# Fitting a nanobody to a resolvase-like protein

How does a binder grip a surface where oily side chains lie next to negative charges? It has to cover the nonpolar parts closely while leaving the carboxylates with either water or a polar partner. That is the problem posed by this largely helical site on a resolvase-like protein from Nocardia.

Target sequence: MSDAIVLEGIAIGYLRTDVSGDSFDLHKAAIEHLAKRWGYDVKEIVLADEHTPEPIEYLKAIARVSKADAVFTLSARHFDGCTVPADLIAVCDVVTVADKQTFARQIPSPFEFRSVTPPNKETK

Starting nanobody: QVQLQESGGGLVQAGGSLRLSCAASGSGIIIIEMGWYRQAPGKQRELLASITSSGRTKYADSVKDRFTISRDNAKNTVYLQINSLKPEDTAVYYCNSWVVPLSFSLEEYWGQGTQVTVSS

Residues are numbered sequentially along each chain, not by an antibody scheme. All structures and binding effects here are computed rather than measured, and they may be mistaken.

On the target, Pro53, Tyr58, Ile62 and Val65 offer nonpolar surface, while Glu44, Glu54 and Glu57 supply charge. The binder approaches with its loops CDR1, CDR2 and CDR3. Each mutant is made from and compared with the baseline, meaning the best design so far.

## The loops around target Tyr58 and Glu57

What happens when binder Leu106, a CDR3 residue resting on target Pro53 and Tyr58, becomes Phe? Predicted affinity falls sharply, and no reliable bound arrangement emerges. A rigid aromatic ring may not fit the space that leucine occupies.

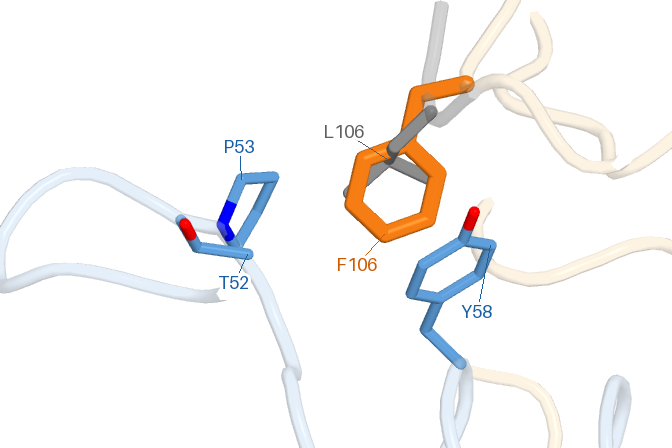
Leu106 to Phe near target Thr52, Pro53 and Tyr58, with the old side chain gray, the new one orange and target residues blue, as in all the close-ups. The close-ups each come from a single predicted structure, whose polar contacts are dashed; the text follows the consensus of the predictions, so the two can differ.

What about Thr52 to Ala with Ser53 to Asn, in the binder's CDR2? The threonine lies against target Glu54 and Glu57, and the serine hydrogen-bonds to Glu57. Predicted affinity hardly moves, and the baseline stays. Ala52 touches only Glu54, Asn53 grazes Glu57, and binder Ser54 and Arg56 lose their polar links to Glu57. New packing may compensate, as binder Ile30, Glu33 and Val100 meet target Arg64, Glu54 and Ala61, respectively.

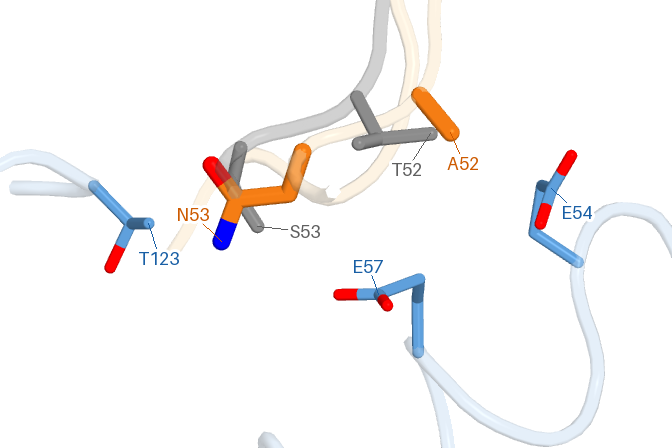
Thr52 to Ala and Ser53 to Asn, with target Glu54, Glu57 and Thr123.

How does the binder respond to Ile32 to Val with Trp98 to Tyr? Ile32 in CDR1 sits against target Glu57 and Tyr58, and Trp98 in CDR3 covers target Pro53. The pair is computed to be very unfavorable, leaving the binder without a dependable placement. Both side chains shrink, which could loosen the packing, but their effects cannot be separated.

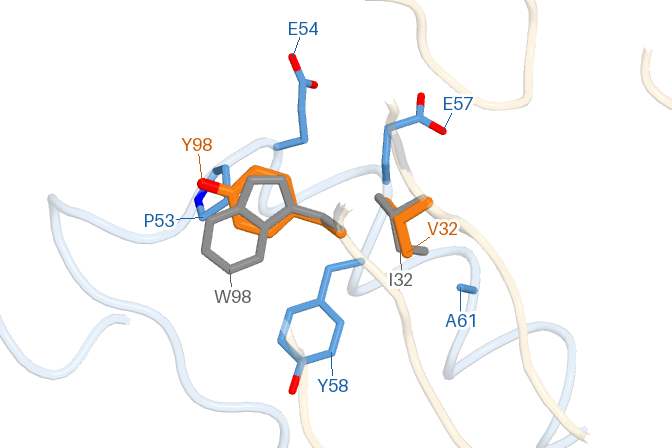
Ile32 to Val and Trp98 to Tyr, overlaid on the baseline pose near target Pro53, Glu54, Glu57, Tyr58 and Ala61.

What follows from Ser54 to Ala with Val100 to Phe? Binder Ser54 hydrogen-bonds to target Glu57, and Val100 in CDR3 touches target Tyr58. Predicted affinity falls a long way, and the binding geometry becomes uncertain. The missing hydroxyl, crowding by the new ring, or both could be responsible.

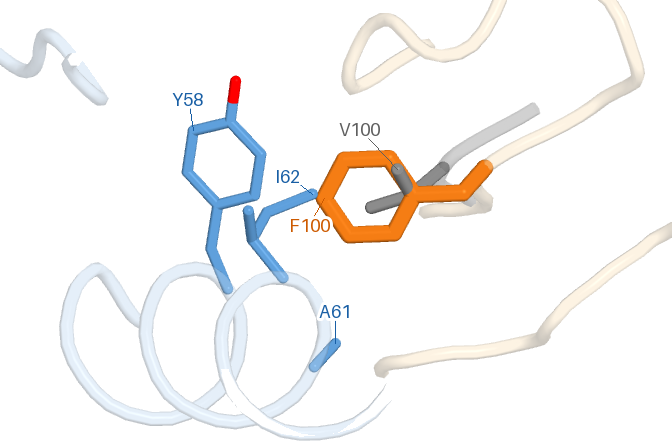
Val100 to Phe, overlaid on the baseline pose near target Tyr58, Ala61 and Ile62.

## CDR3 and the neighboring loops

What does Pro101 to Gly do, at a position in the binder's CDR3 with no lasting target contact? Predicted affinity rises sharply, and this mutant becomes the baseline. Gly101 makes no steady contact either, so contacts do not explain the gain. Proline restricts the backbone, whereas glycine allows many conformations and may let the loop settle with less strain.

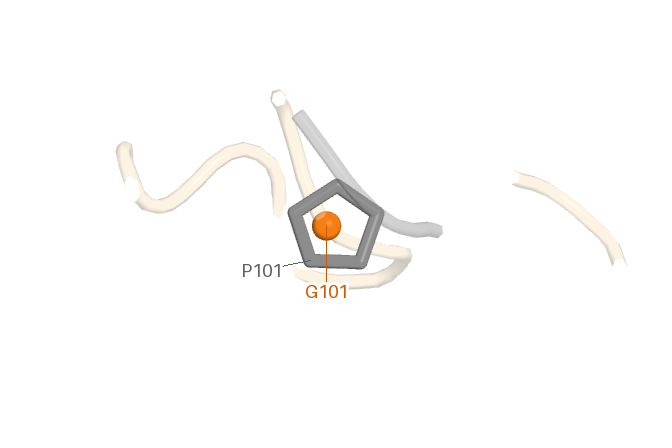
Pro101 to Gly, with no target residue close enough to be drawn.

How does Ile32 to Tyr fare, where the binder's isoleucine meets target Glu57 and Tyr58? The mutation is computed to be strongly unfavorable, with no trustworthy complex. This position may require a particular shape that a long, flat ring cannot supply.

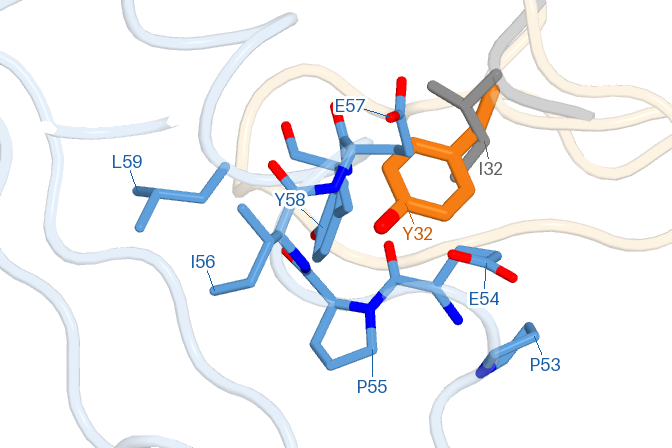
Ile32 to Tyr, overlaid on the baseline pose beside the target stretch from Pro53 to Leu59.

What comes of Ser54 to Pro with Phe104 to Tyr? Binder Ser54 hydrogen-bonds to target Glu57. Phe104 in CDR3 now packs against target Glu44 and Ile62 and makes a backbone hydrogen bond to Tyr58. There is a large fall in predicted affinity. Tyr104 keeps those contacts and adds target Val65, but Pro54 merely rests against Glu57. The binder shifts, and its Thr52 and Ser53 lose their hold on Glu57. Proline cannot donate a hydrogen bond, making it a plausible cause, though neither mutation is tested alone.

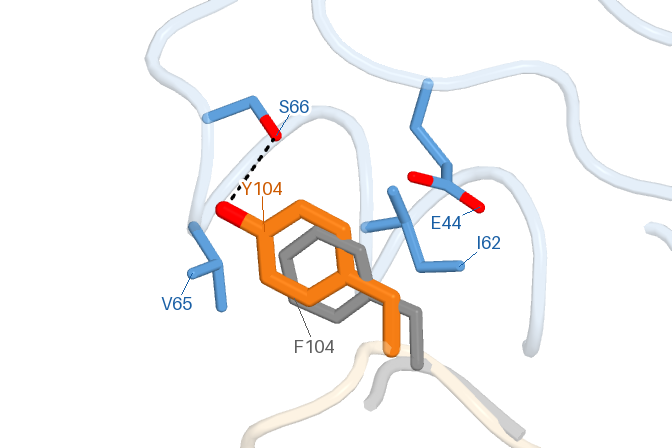
Phe104 to Tyr, with target Glu44, Ile62, Val65 and Ser66.

What if binder Ile32, against target Glu57 and Tyr58, becomes Met? Predicted affinity falls steeply, and the binder finds no convincing position. Methionine is also hydrophobic but is longer and unbranched, suggesting that hydrophobicity alone is not enough here.

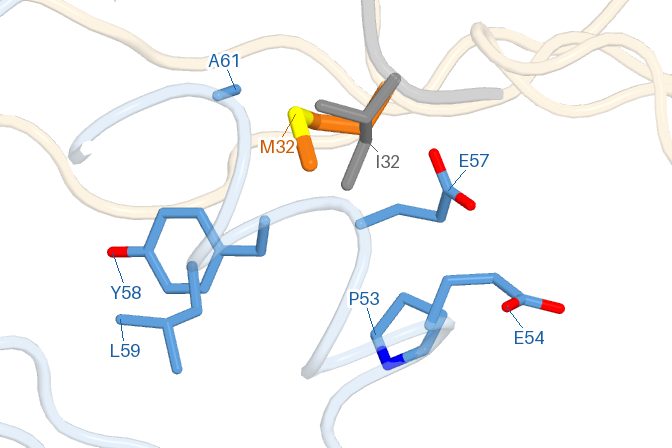
Ile32 to Met, overlaid on the baseline pose near target Pro53, Glu54, Glu57, Tyr58, Leu59 and Ala61.

And Leu106 to Ile, at the binder's contact with target Pro53 and Tyr58? This swap is computed to be highly unfavorable. Ile106 still touches Tyr58 but loses Pro53. The two side chains are equal in size, so moving the branch closer to the backbone probably spoils the reach across both target residues.

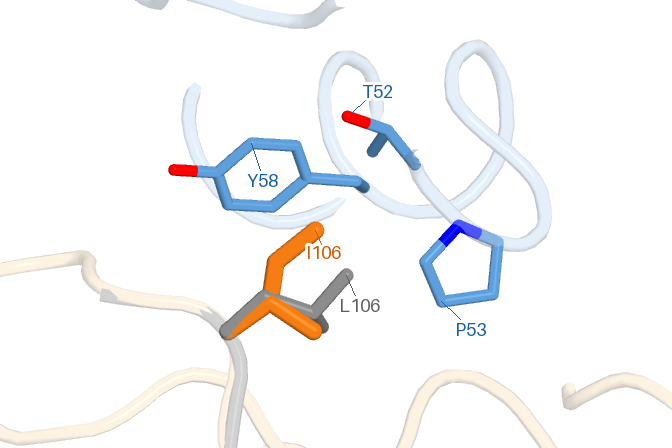
Leu106 to Ile, with the old binder overlaid on the new pose near target Thr52, Pro53 and Tyr58.

## The acidic patch at target Glu54 and Glu57

What is the effect of Glu33 to Tyr, in the binder's CDR1, where the glutamate lies near the like charge of target Glu54? Predicted affinity is essentially unchanged, and the mutation is not kept. Tyr33 only brushes Glu54, while binder Ser54 gains a backbone hydrogen bond to target Glu57. Removing the repulsion apparently does not guarantee a gain.

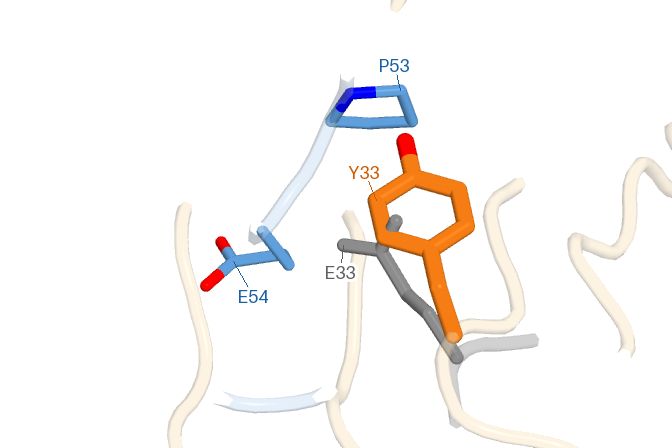
Glu33 to Tyr, with target Pro53 and Glu54.

How do Ile32 to Thr and Thr52 to Phe work together? Binder Ile32 contacts target Glu57 and Tyr58, and binder Thr52 contacts Glu54 and Glu57. The combination is computed to be very unfavorable, and its pose is unresolved. It makes a packing residue smaller and more polar while putting a bulky ring beside carboxylates, and either could be costly.

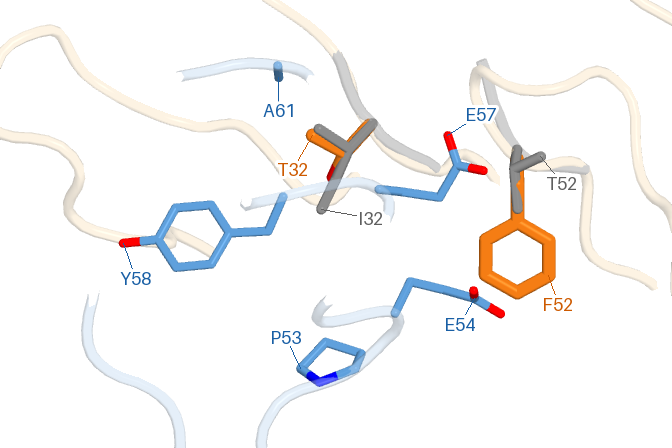
Ile32 to Thr and Thr52 to Phe, overlaid on the baseline pose near target Pro53, Glu54, Glu57, Tyr58 and Ala61.

What about Ile32 to Arg with Ser53 to Asn? Both original binder residues meet target Glu57, the serine through a hydrogen bond, and Ile32 also touches Tyr58. Predicted affinity falls heavily, with no credible docking. Asn53 was tolerated in an earlier pair, so suspicion rests on Arg32, whose shape may be unsuitable despite the opposite charge nearby.

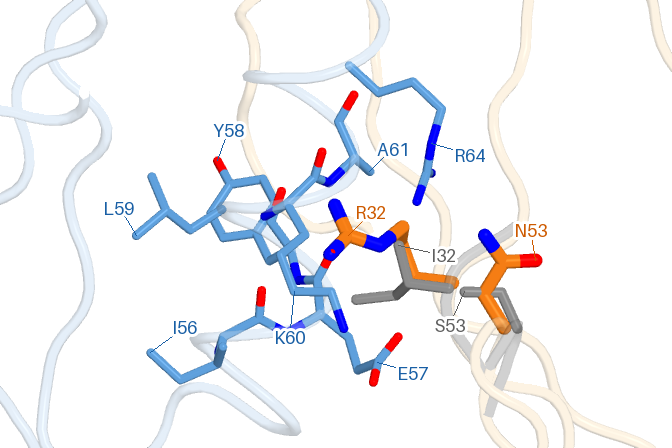
Ile32 to Arg and Ser53 to Asn, overlaid on the baseline pose near target Glu57, Tyr58, Lys60, Ala61 and Arg64.

What happens when binder Ser54, hydrogen-bonded to target Glu57, becomes Asp? The mutation is computed to be unfavorable. Asp54 places a negative charge beside Glu57, probably trading a hydrogen bond for repulsion.

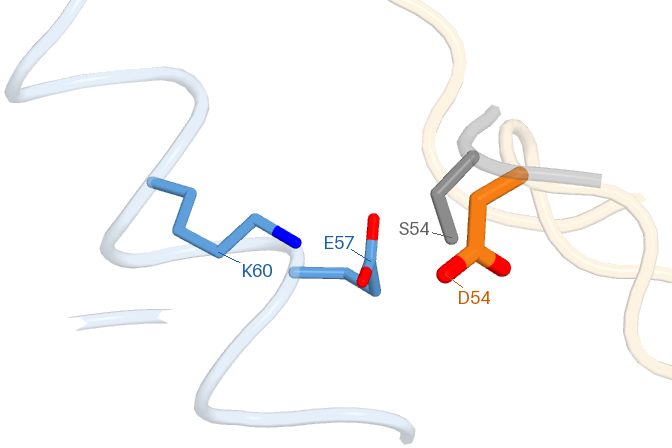
Ser54 to Asp, with target Glu57 and Lys60.

## From target Glu44 across to Glu54

How does Phe104 to Val fare, where the binder's ring touches target Glu44 and Ile62 and its backbone bonds to Tyr58? Predicted affinity falls. Val104 retains the backbone bond and the Ile62 contact but loses Glu44, so it is probably too short to span this surface.

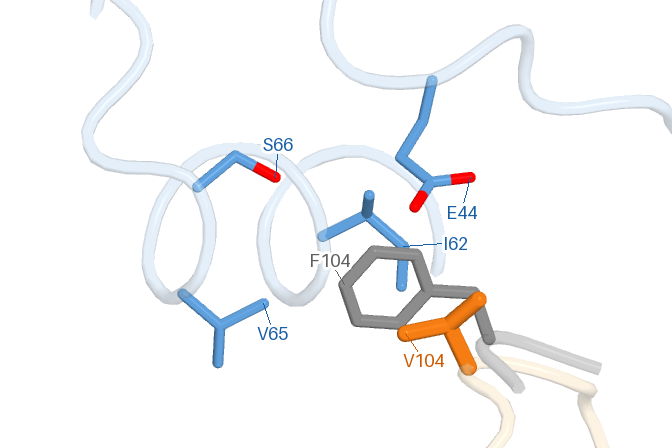
Phe104 to Val, with target Glu44, Ile62, Val65 and Ser66.

What results from Ile32 to Leu with Phe104 to Met? Binder Ile32 packs against target Glu57 and Tyr58, while Phe104 meets Glu44, Ile62 and, through its backbone, Tyr58. The computed effect is strongly unfavorable. Leu32 keeps the same partners, and Met104 keeps Ile62 and the backbone bond while exchanging Glu44 for Val65. These modest differences do not explain so large a loss, and neither mutation can be singled out.

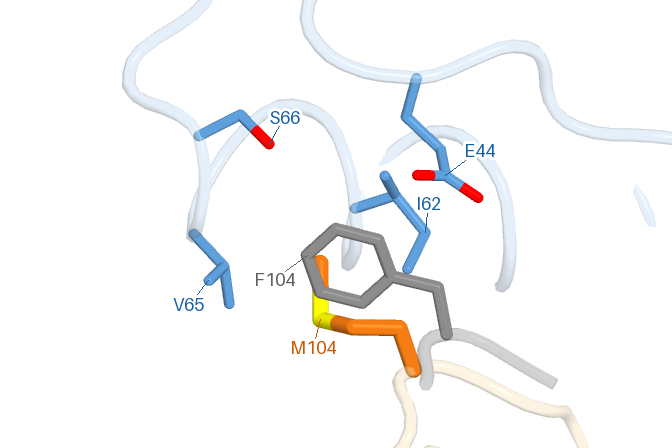
Phe104 to Met, with target Glu44, Ile62, Val65 and Ser66.

What does Leu106 to Trp do to the binder's contact with target Pro53 and Tyr58? Predicted affinity falls drastically, and no well-defined complex remains. Together with the Phe and Ile mutants, this suggests that both size and branching matter here.

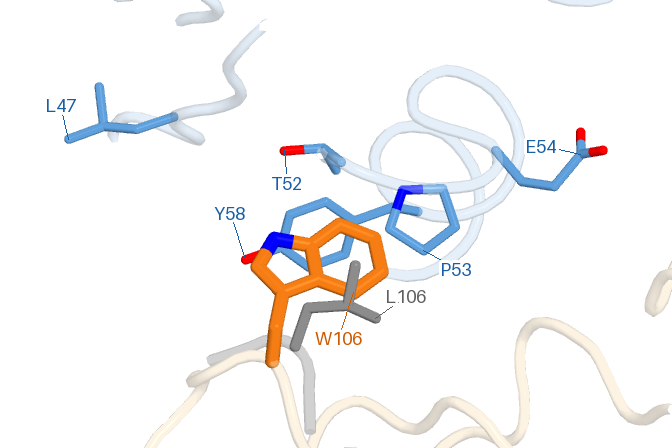
Leu106 to Trp, overlaid on the baseline pose near target Leu47, Thr52, Pro53, Glu54 and Tyr58.

What follows from Glu33 to Gln with Phe104 to Arg? Binder Glu33 lies near the negative target Glu54, and Phe104 touches Glu44 and Ile62 while its backbone bonds to Tyr58. The pair is computed to be favorable and becomes the baseline. Gln33 lightly touches target Pro53 and Glu54 without the charge conflict. Arg104 keeps the backbone bond, packs against Ile62 and Val65, forms a salt bridge with Glu44 and hydrogen-bonds to target Ser66. Arginine's nonpolar stem and charged tip seem suited to this mixed surface, although the gain can be credited only to the pair.

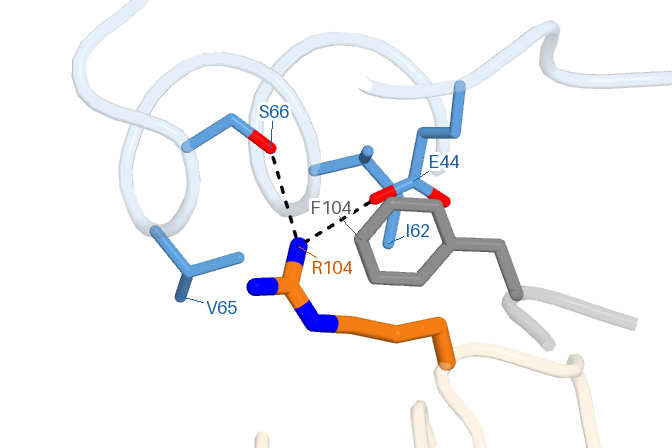
Phe104 to Arg, with target Glu44, Ile62, Val65 and Ser66.

What if binder Thr52, lying against target Glu54 and Glu57, becomes Asn? Predicted affinity rises, and the mutation is carried forward. Asn52 keeps both contacts and adds a hydrogen bond to Glu54. Binder Gln33 now also bonds to Glu54, and binder Ser54 gains a backbone hydrogen bond to Glu57 and a hydrogen bond to target Lys60. This network probably outweighs the salt bridge lost between binder Arg56 and Glu54.

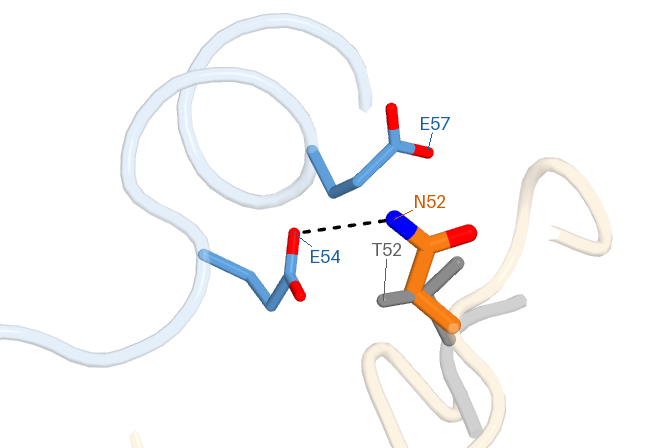
Thr52 to Asn, with target Glu54 and Glu57.

## What this target wants

The best design overall combines Pro101 to Gly, Glu33 to Gln, Phe104 to Arg and Thr52 to Asn. Its interface is modelled with confidence, and its predicted affinity is far above that of the starting nanobody.

Final nanobody: QVQLQESGGGLVQAGGSLRLSCAASGSGIIIIQMGWYRQAPGKQRELLASINSSGRTKYADSVKDRFTISRDNAKNTVYLQINSLKPEDTAVYYCNSWVVGLSRSLEEYWGQGTQVTVSS

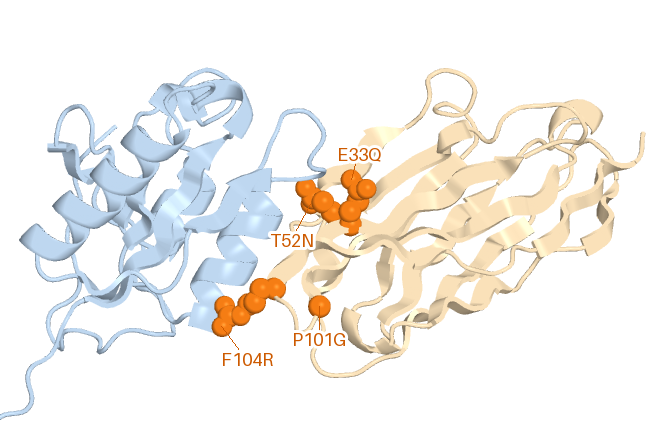
The final complex, with the target pale blue, the binder pale orange and the side chains that differ from the start shown as orange spheres.

Around target Pro53 and Tyr58, the predictions favor closely fitted nonpolar side chains: binder Ile32 and Leu106, supported by Trp98 and Val100. Every mutant altering position 32 or 106 is computed to be much worse. The evidence for keeping Trp98 and Val100 is weaker, since they change only in pairs.

At target Glu54 and Glu57, the predictions favor neutral hydrogen-bond donors: binder Gln33 and Asn52 for Glu54, and Ser53 and Ser54 for Glu57. Binder Arg56 adds salt bridges to target Glu57 and Asp87. Across target Glu44, Ile62, Val65 and Ser66, the favored design uses the long, positively charged Arg104, and it has a flexible glycine nearby at binder position 101.

The predictions argue against aromatic rings or altered branching at binder positions 32 and 106, a negative charge facing target Glu57, and a short side chain at binder position 104.